The starting design was a nanobody set against the helices of a DUF1311 domain-containing protein from Szabonella alba. Structures and binding effects alike were predicted, by evaluating interfaces that a model had built, and none was measured.

Target: MQAEITLCLEEERARADARLNEVYAEAMTALRAMDAALSPEDRGAEMALRAAQRNWIIFRDTACEAEGYLMRGGSGETMVVVGCQARLTEARIADLEILTETR

Starting nanobody: QVQLQESGGGLVQPGGSLRLSCAASGSTISLYILGWYRQPPGKQREWVATITFFGNTFYADSVKGRFAISRDNAKNTVYLQMNDLKPEDTAVYYCNALWAGLGSWGQGTQVTVSS

Predicted complex (target, then binder):
Amino acid sequence: MQAEITLCLEEERARADARLNEVYAEAMTALRAMDAALSPEDRGAEMALRAAQRNWIIFRDTACEAEGYLMRGGSGETMVVVGCQARLTEARIADLEILTETR
Amino acid sequence: QVQLQESGGGLVQPGGSLRLSCAASGSTISLYILGWYRQPPGKQREWVATITFFGNTFYADSVKGRFAISRDNAKNTVYLQMNDLKPEDTAVYYCNALWAGLGSWGQGTQVTVSS
Repeated sequence: MQAEITLCLEEERARADARLNEVYAEAMTALRAMDAALSPEDRGAEMALRAAQRNWIIFRDTACEAEGYLMRGGSGETMVVVGCQARLTEARIADLEILTETR
Repeated sequence: QVQLQESGGGLVQPGGSLRLSCAASGSTISLYILGWYRQPPGKQREWVATITFFGNTFYADSVKGRFAISRDNAKNTVYLQMNDLKPEDTAVYYCNALWAGLGSWGQGTQVTVSS
């Protein structure tokens, strides 16, 4: 029952992770093109996004660990953590899509 | 901070049907795992049904084949279609999202199945 839901959420998280990797690669391509159009001393877009994504992953996992404490000591803790990770990943996809748009 | 409001309960004869609604405000339900729970008279609250981010559904054994959970993201609403109702389905029904700080329960909606 909870185990079945947790397995489903893990698959949903994996699907969101795959989409995030696609969008991140597209955003990085766009920012590399932006940097290539800038003088060397003005470049930094790719580096900024790379650092942002590293920090975001840490944020997602620690924030979702905190949410898991709502179900501490029960079988529902994993379900809350995985669901939170999927939720935050979907939100991150939307944010990164801004960087993939023309301009 | 999503707020949830249950409605649609009532008195129904055995074998009858009801559709419960859970209207959300303050956030979009598409970002949540939503579920229905119930508290029969004199008993503890029990899980009934869950719908996930991508629409996968899960049910307690006691309601499988009779109840169907669904959602309408455009109306920001979750539904519980209850068919072939039995006296043991008599309870206050609640909806809740499993995370994001929804630790409190609403008033629920009463379903009474009585001949």

With each chain numbered sequentially, the binder's CDR2 lay across the target's E4 to R15 and reached G83 to E90. CDR1 touched target L9 and R87, CDR3 met M79, V80 and G83, and the framework rested on M1 and I5.

The first variant changed G to P at position 101, a CDR3 glycine with no stable target contact. Predicted affinity stayed about level, and the starting design remained the current lead. The proline reached target L70, but binder T52 and F53 lost their hydrogen bonds to E12, perhaps offsetting that gain.

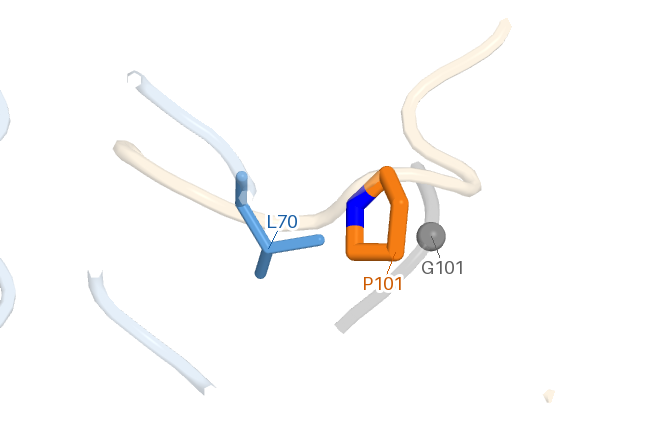
G to P at position 101 near target L70, with the old side chain gray, the new one orange and target residues blue. Dashes in these pictures mark polar contacts in a single prediction; the text goes by what most predictions agree on, which may be fewer bonds.

Next door, A to Q at position 100 replaced another residue without a lasting contact. Again, expected binding hardly moved, and the mutation was left behind. The model could not place this variant reliably, so the glutamine's role is unclear.

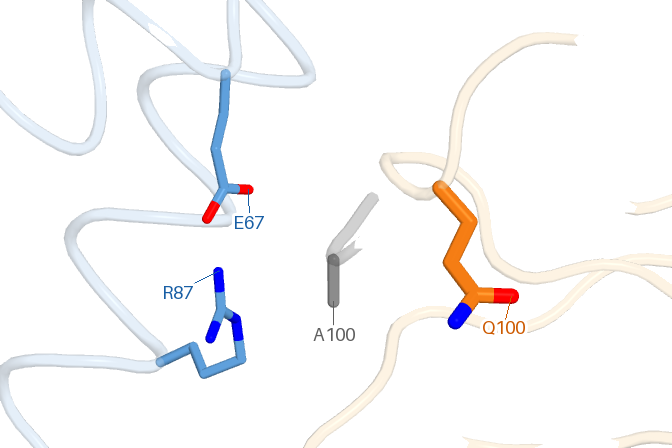
A to Q at position 100, overlaid on the earlier pose near target E67 and R87.

In CDR2, F to L at position 53 removed a ring that lay against target L9, G83, A86 and R87, at a residue whose backbone hydrogen-bonded to E12. Predicted affinity increased, making this the current lead. Leucine kept the backbone bond and A86, gave up the other three and reached E90. A smaller hydrophobic side chain may fit more easily between these helices.

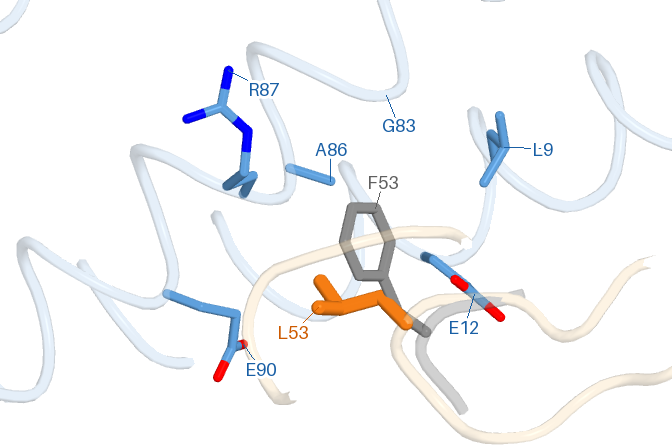
F to L at position 53, with target L9, E12, G83, A86, R87 and E90.

T to R at position 52 replaced a threonine that touched target L9 and hydrogen-bonded to E12. The variant was far less likely to bind, by the model, and was dropped. No dependable pose emerged. Arginine could in principle pair with glutamate, but was probably too long for this spot.

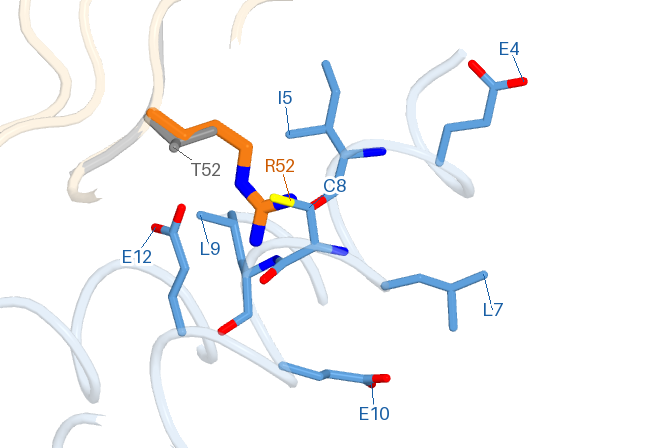
T to R at position 52, overlaid on the earlier pose near target L9 and E12.

One variant paired L to F at position 53 with G to A at position 101. The leucine had touched target A86 and E90, and the glycine had no firm partner. The pair was predicted to impair binding and was not kept. F53 met A86 and R87, A101 only grazed L70, and the backbone bonds from binder positions 53 and 54 to E12 disappeared, a plausible cost.

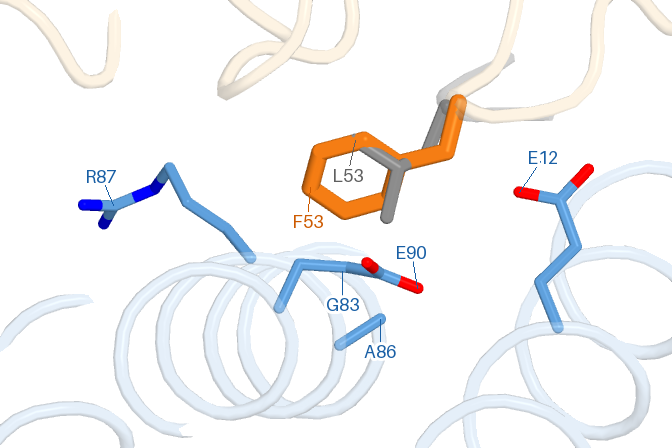
L to F at position 53, with target E12, G83, A86, R87 and E90.

L to F at position 53 was then combined with G to S at position 55, where glycine had brushed target E12. This was expected to be a weaker binder, so the current lead stood. F53 kept its backbone bond and touched G83, A86 and R87, while serine found no steady partner. Undoing the earlier leucine gain could explain the result, though serine may have contributed.

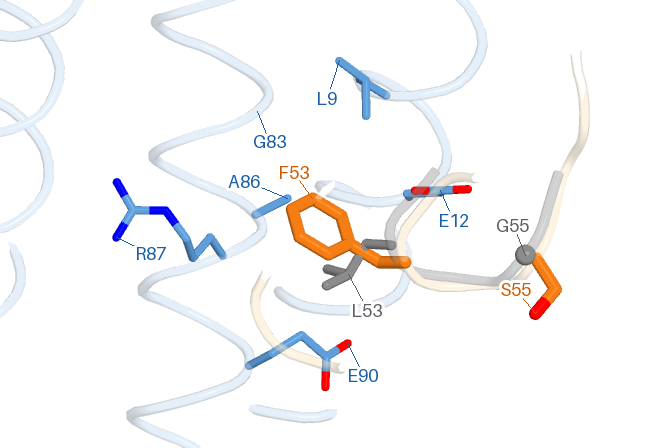
L to F at position 53 and G to S at position 55, with target residues including E12, A86 and R87.

F to V at position 54 shortened a residue that lay on target E12, R15 and E90 and made a backbone bond to E12. Predicted affinity decreased sharply, and phenylalanine stayed. The pose was uncertain, but valine presumably could not cover the long stems of those charged side chains as a ring could.

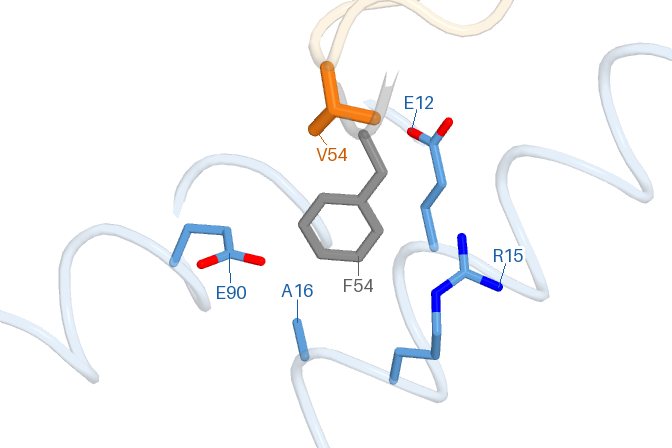
F to V at position 54, with target E12, R15, A16 and E90.

Another variant joined T to R at position 52, the contact with target L9 and E12, to L to N at position 98, a CDR3 contact with M79. It was predicted to impair binding severely and was discarded, with no trustworthy pose. The arginine alone had already carried a large penalty, so little can be said about the asparagine.

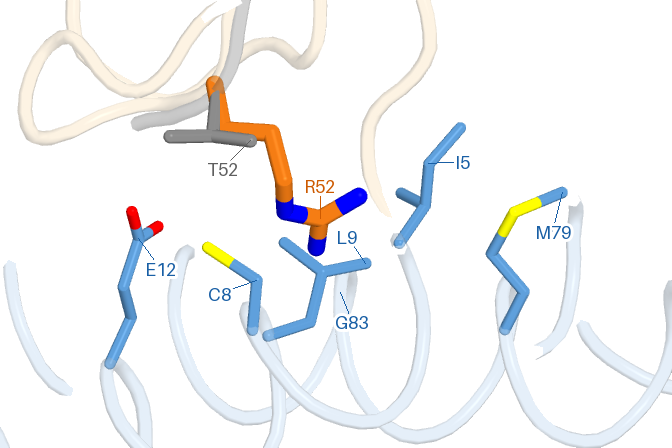
T to R at position 52, overlaid on the earlier pose near target L9, E12, M79 and G83.

In CDR1, L to Y at position 31 altered a residue that touched only target R87. The model found this variant more likely to bind, and it became the current lead. Tyrosine spread across R87, E90 and A91, and binder W99 picked up M71. The broader coverage apparently outweighed the loss of binder T50's contact with I5 and F54's backbone bond to E12.

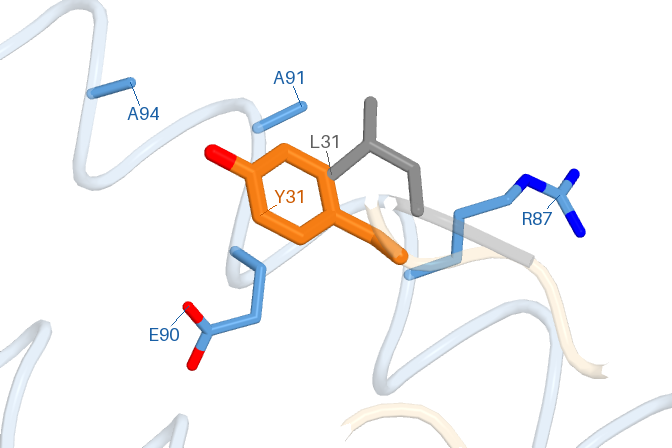
L to Y at position 31, with target R87, E90, A91 and A94.

On that background came L to F at position 53 with G to P at position 101. The leucine had touched target A86 and bonded to E12 through its backbone, and the glycine had skimmed L70. Predicted affinity fell steeply, and neither mutation was retained. F53 sat on G83 and R87 without the backbone bond, and proline held no contact. Binder Y31 lost E90 and A91, and Y32 lost R87, suggesting that the pair unsettled CDR1.

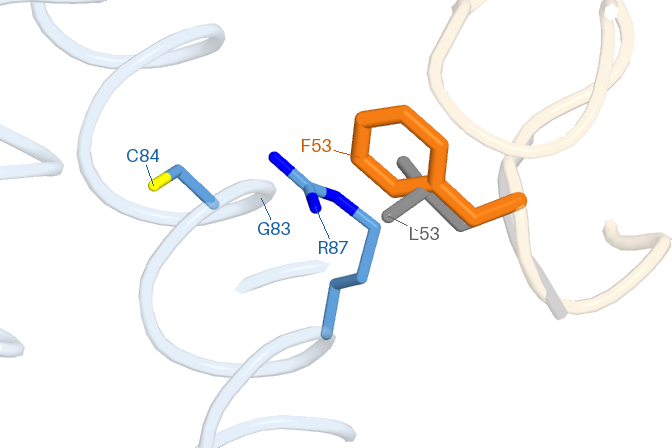
L to F at position 53, with the old binder overlaid on the new pose near target G83, C84 and R87.

Y to L at position 32 and F to T at position 54 together removed two rings, one on target R87 and the other on E12, R15 and E90. A much weaker binder was expected, and the current lead held. There was no reliable pose to inspect. The result echoed valine at position 54, although the two mutations' effects cannot be separated.

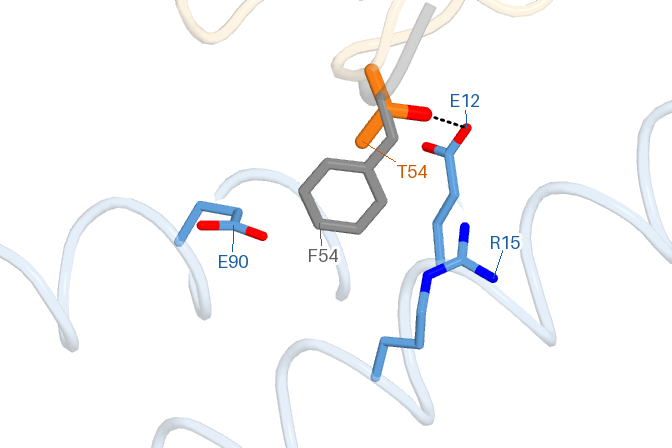
F to T at position 54, with target E12, R15 and E90.

F to Y at position 54 added a hydroxyl to that same ring over target E12, R15 and E90. This was predicted to improve binding and gave a new current lead. Tyrosine preserved all three contacts and added a hydrogen bond to E90, the likely source of the gain, even as binder W99 let go of M71.

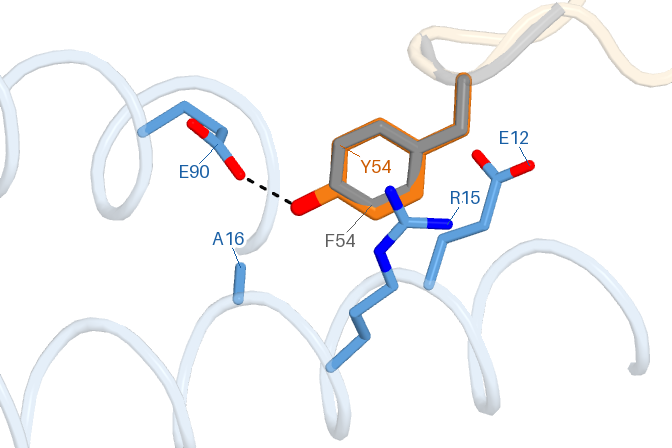
F to Y at position 54, with target E12, R15, A16 and E90.

N to L at position 56 replaced an asparagine that touched target C8 and hydrogen-bonded to E12. Predicted affinity decreased greatly, so asparagine remained. Leucine still met C8 but could not make the bond, and binder Y31 lost A91. Taking a polar partner away from the glutamate was probably costly.

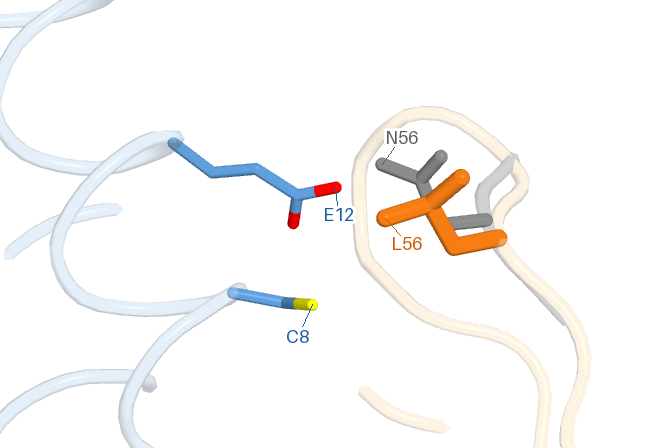
N to L at position 56, with target C8 and E12.

Y to D at position 54 came with W to R at position 99. The tyrosine had covered target E12, R15 and E90, while the tryptophan had touched E67, V80 and R87 and hydrogen-bonded to E67. By the model, this variant was much less likely to bind, and it was set aside. Its pose was unresolved, but aspartate near two glutamates, or arginine near R87, could have brought repulsion on top of the lost rings.

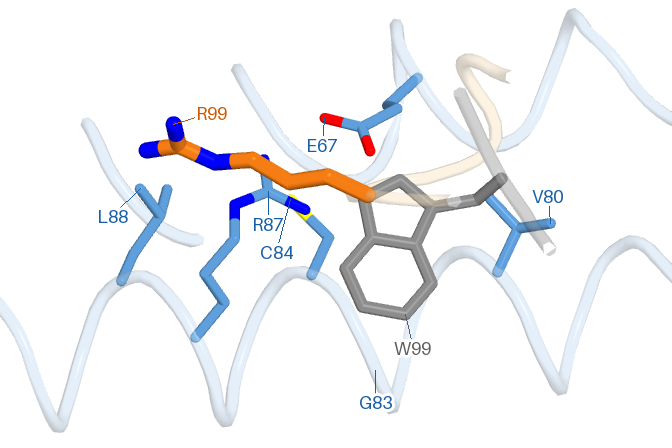
W to R at position 99, overlaid on the earlier pose near target E67, V80 and R87.

N to M at position 56 again replaced the partner of target C8 and E12. The variant was expected to be a weaker binder and was not carried forward. Like leucine, methionine kept C8 without the hydrogen bond, and binder Y31 lost A91. Binder Y54 gained a backbone bond to E12, which may explain why the penalty was smaller than with leucine.

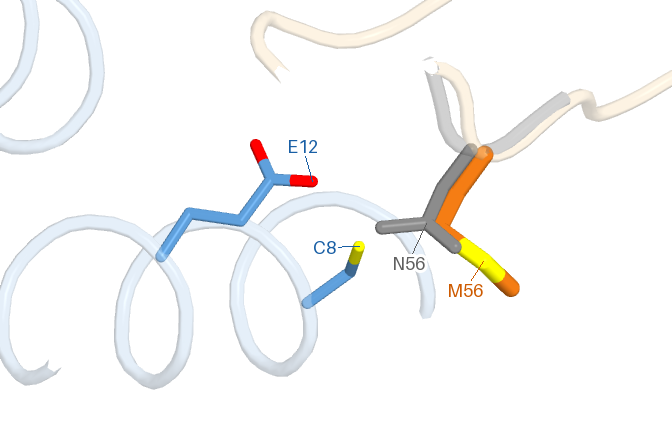
N to M at position 56, with target C8 and E12.

G to E at position 101 put a charge where glycine had just grazed target L70. Predicted affinity was essentially unchanged, as was the current lead. The glutamate formed a salt bridge with R87 but also sat close to E67, so attraction and repulsion may have cancelled.

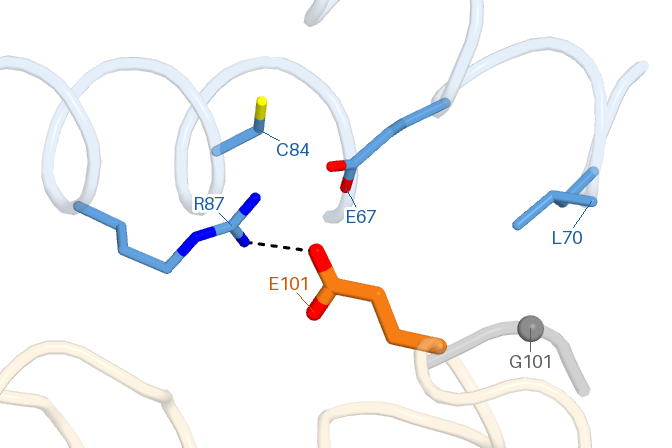
G to E at position 101, with target E67, L70, C84 and R87.

W to F at position 99 was paired with G to V at position 101. The tryptophan had bonded to target E67 and touched V80 and R87, while the glycine had brushed L70. Predicted affinity increased, and the variant became the current lead. F99 left E67 and R87 to settle on M71, M79 and V80, and V101 rested against L70. Both nonpolar side chains plausibly suited this hydrophobic patch, though neither was tested alone.

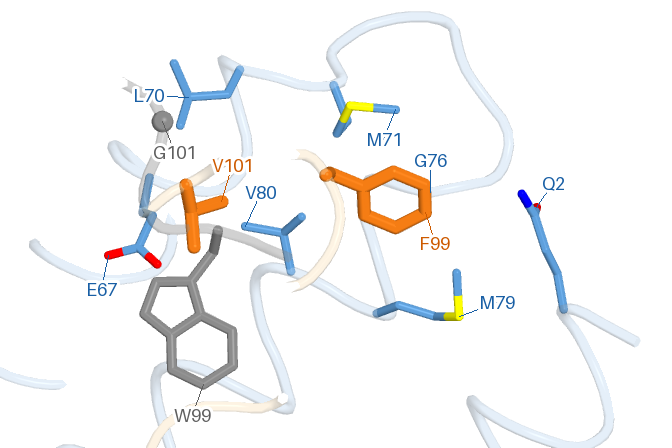
W to F at position 99 and G to V at position 101, with the old binder overlaid on the new pose near target L70, M71, M79 and V80.

That variant was the best overall, carrying Y31, L53, Y54, F99 and V101. It was expected to be a far stronger binder than the starting design, and its interface was modelled with confidence.

Final nanobody: QVQLQESGGGLVQPGGSLRLSCAASGSTISYYILGWYRQPPGKQREWVATITLYGNTFYADSVKGRFAISRDNAKNTVYLQMNDLKPEDTAVYYCNALFAVLGSWGQGTQVTVSS

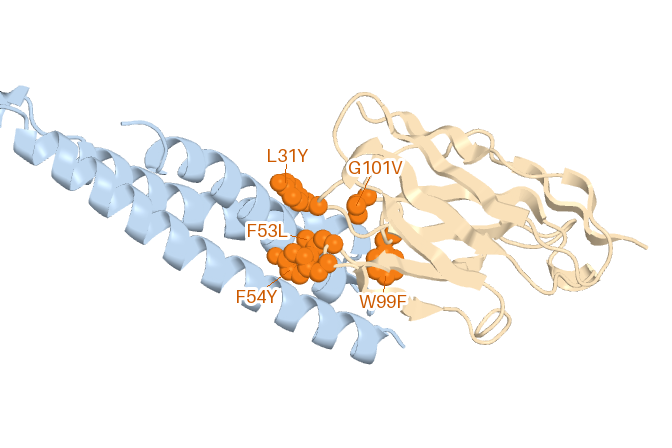
The final complex, with the target pale blue, the binder pale orange and the side chains that differ from the start shown as orange spheres.

For this target, the predictions favor hydrogen-bond partners for E12, supplied by binder T52 and N56, with leucine rather than phenylalanine at position 53. They favor tyrosines over the target's charged surface, with Y31 covering R87, E90 and A91, and Y54 covering E12 and R15 while bonding to E90. In CDR3 they favor the hydrophobic pair F99 and V101 against target L70, M71, M79 and V80. Binder Y32, I33, W47 and F58 also contributed contacts, but were never varied alone. The predictions argue against arginine at position 52, small residues at 54 and hydrophobic replacements at 56, and they show no benefit from a negative charge at 101.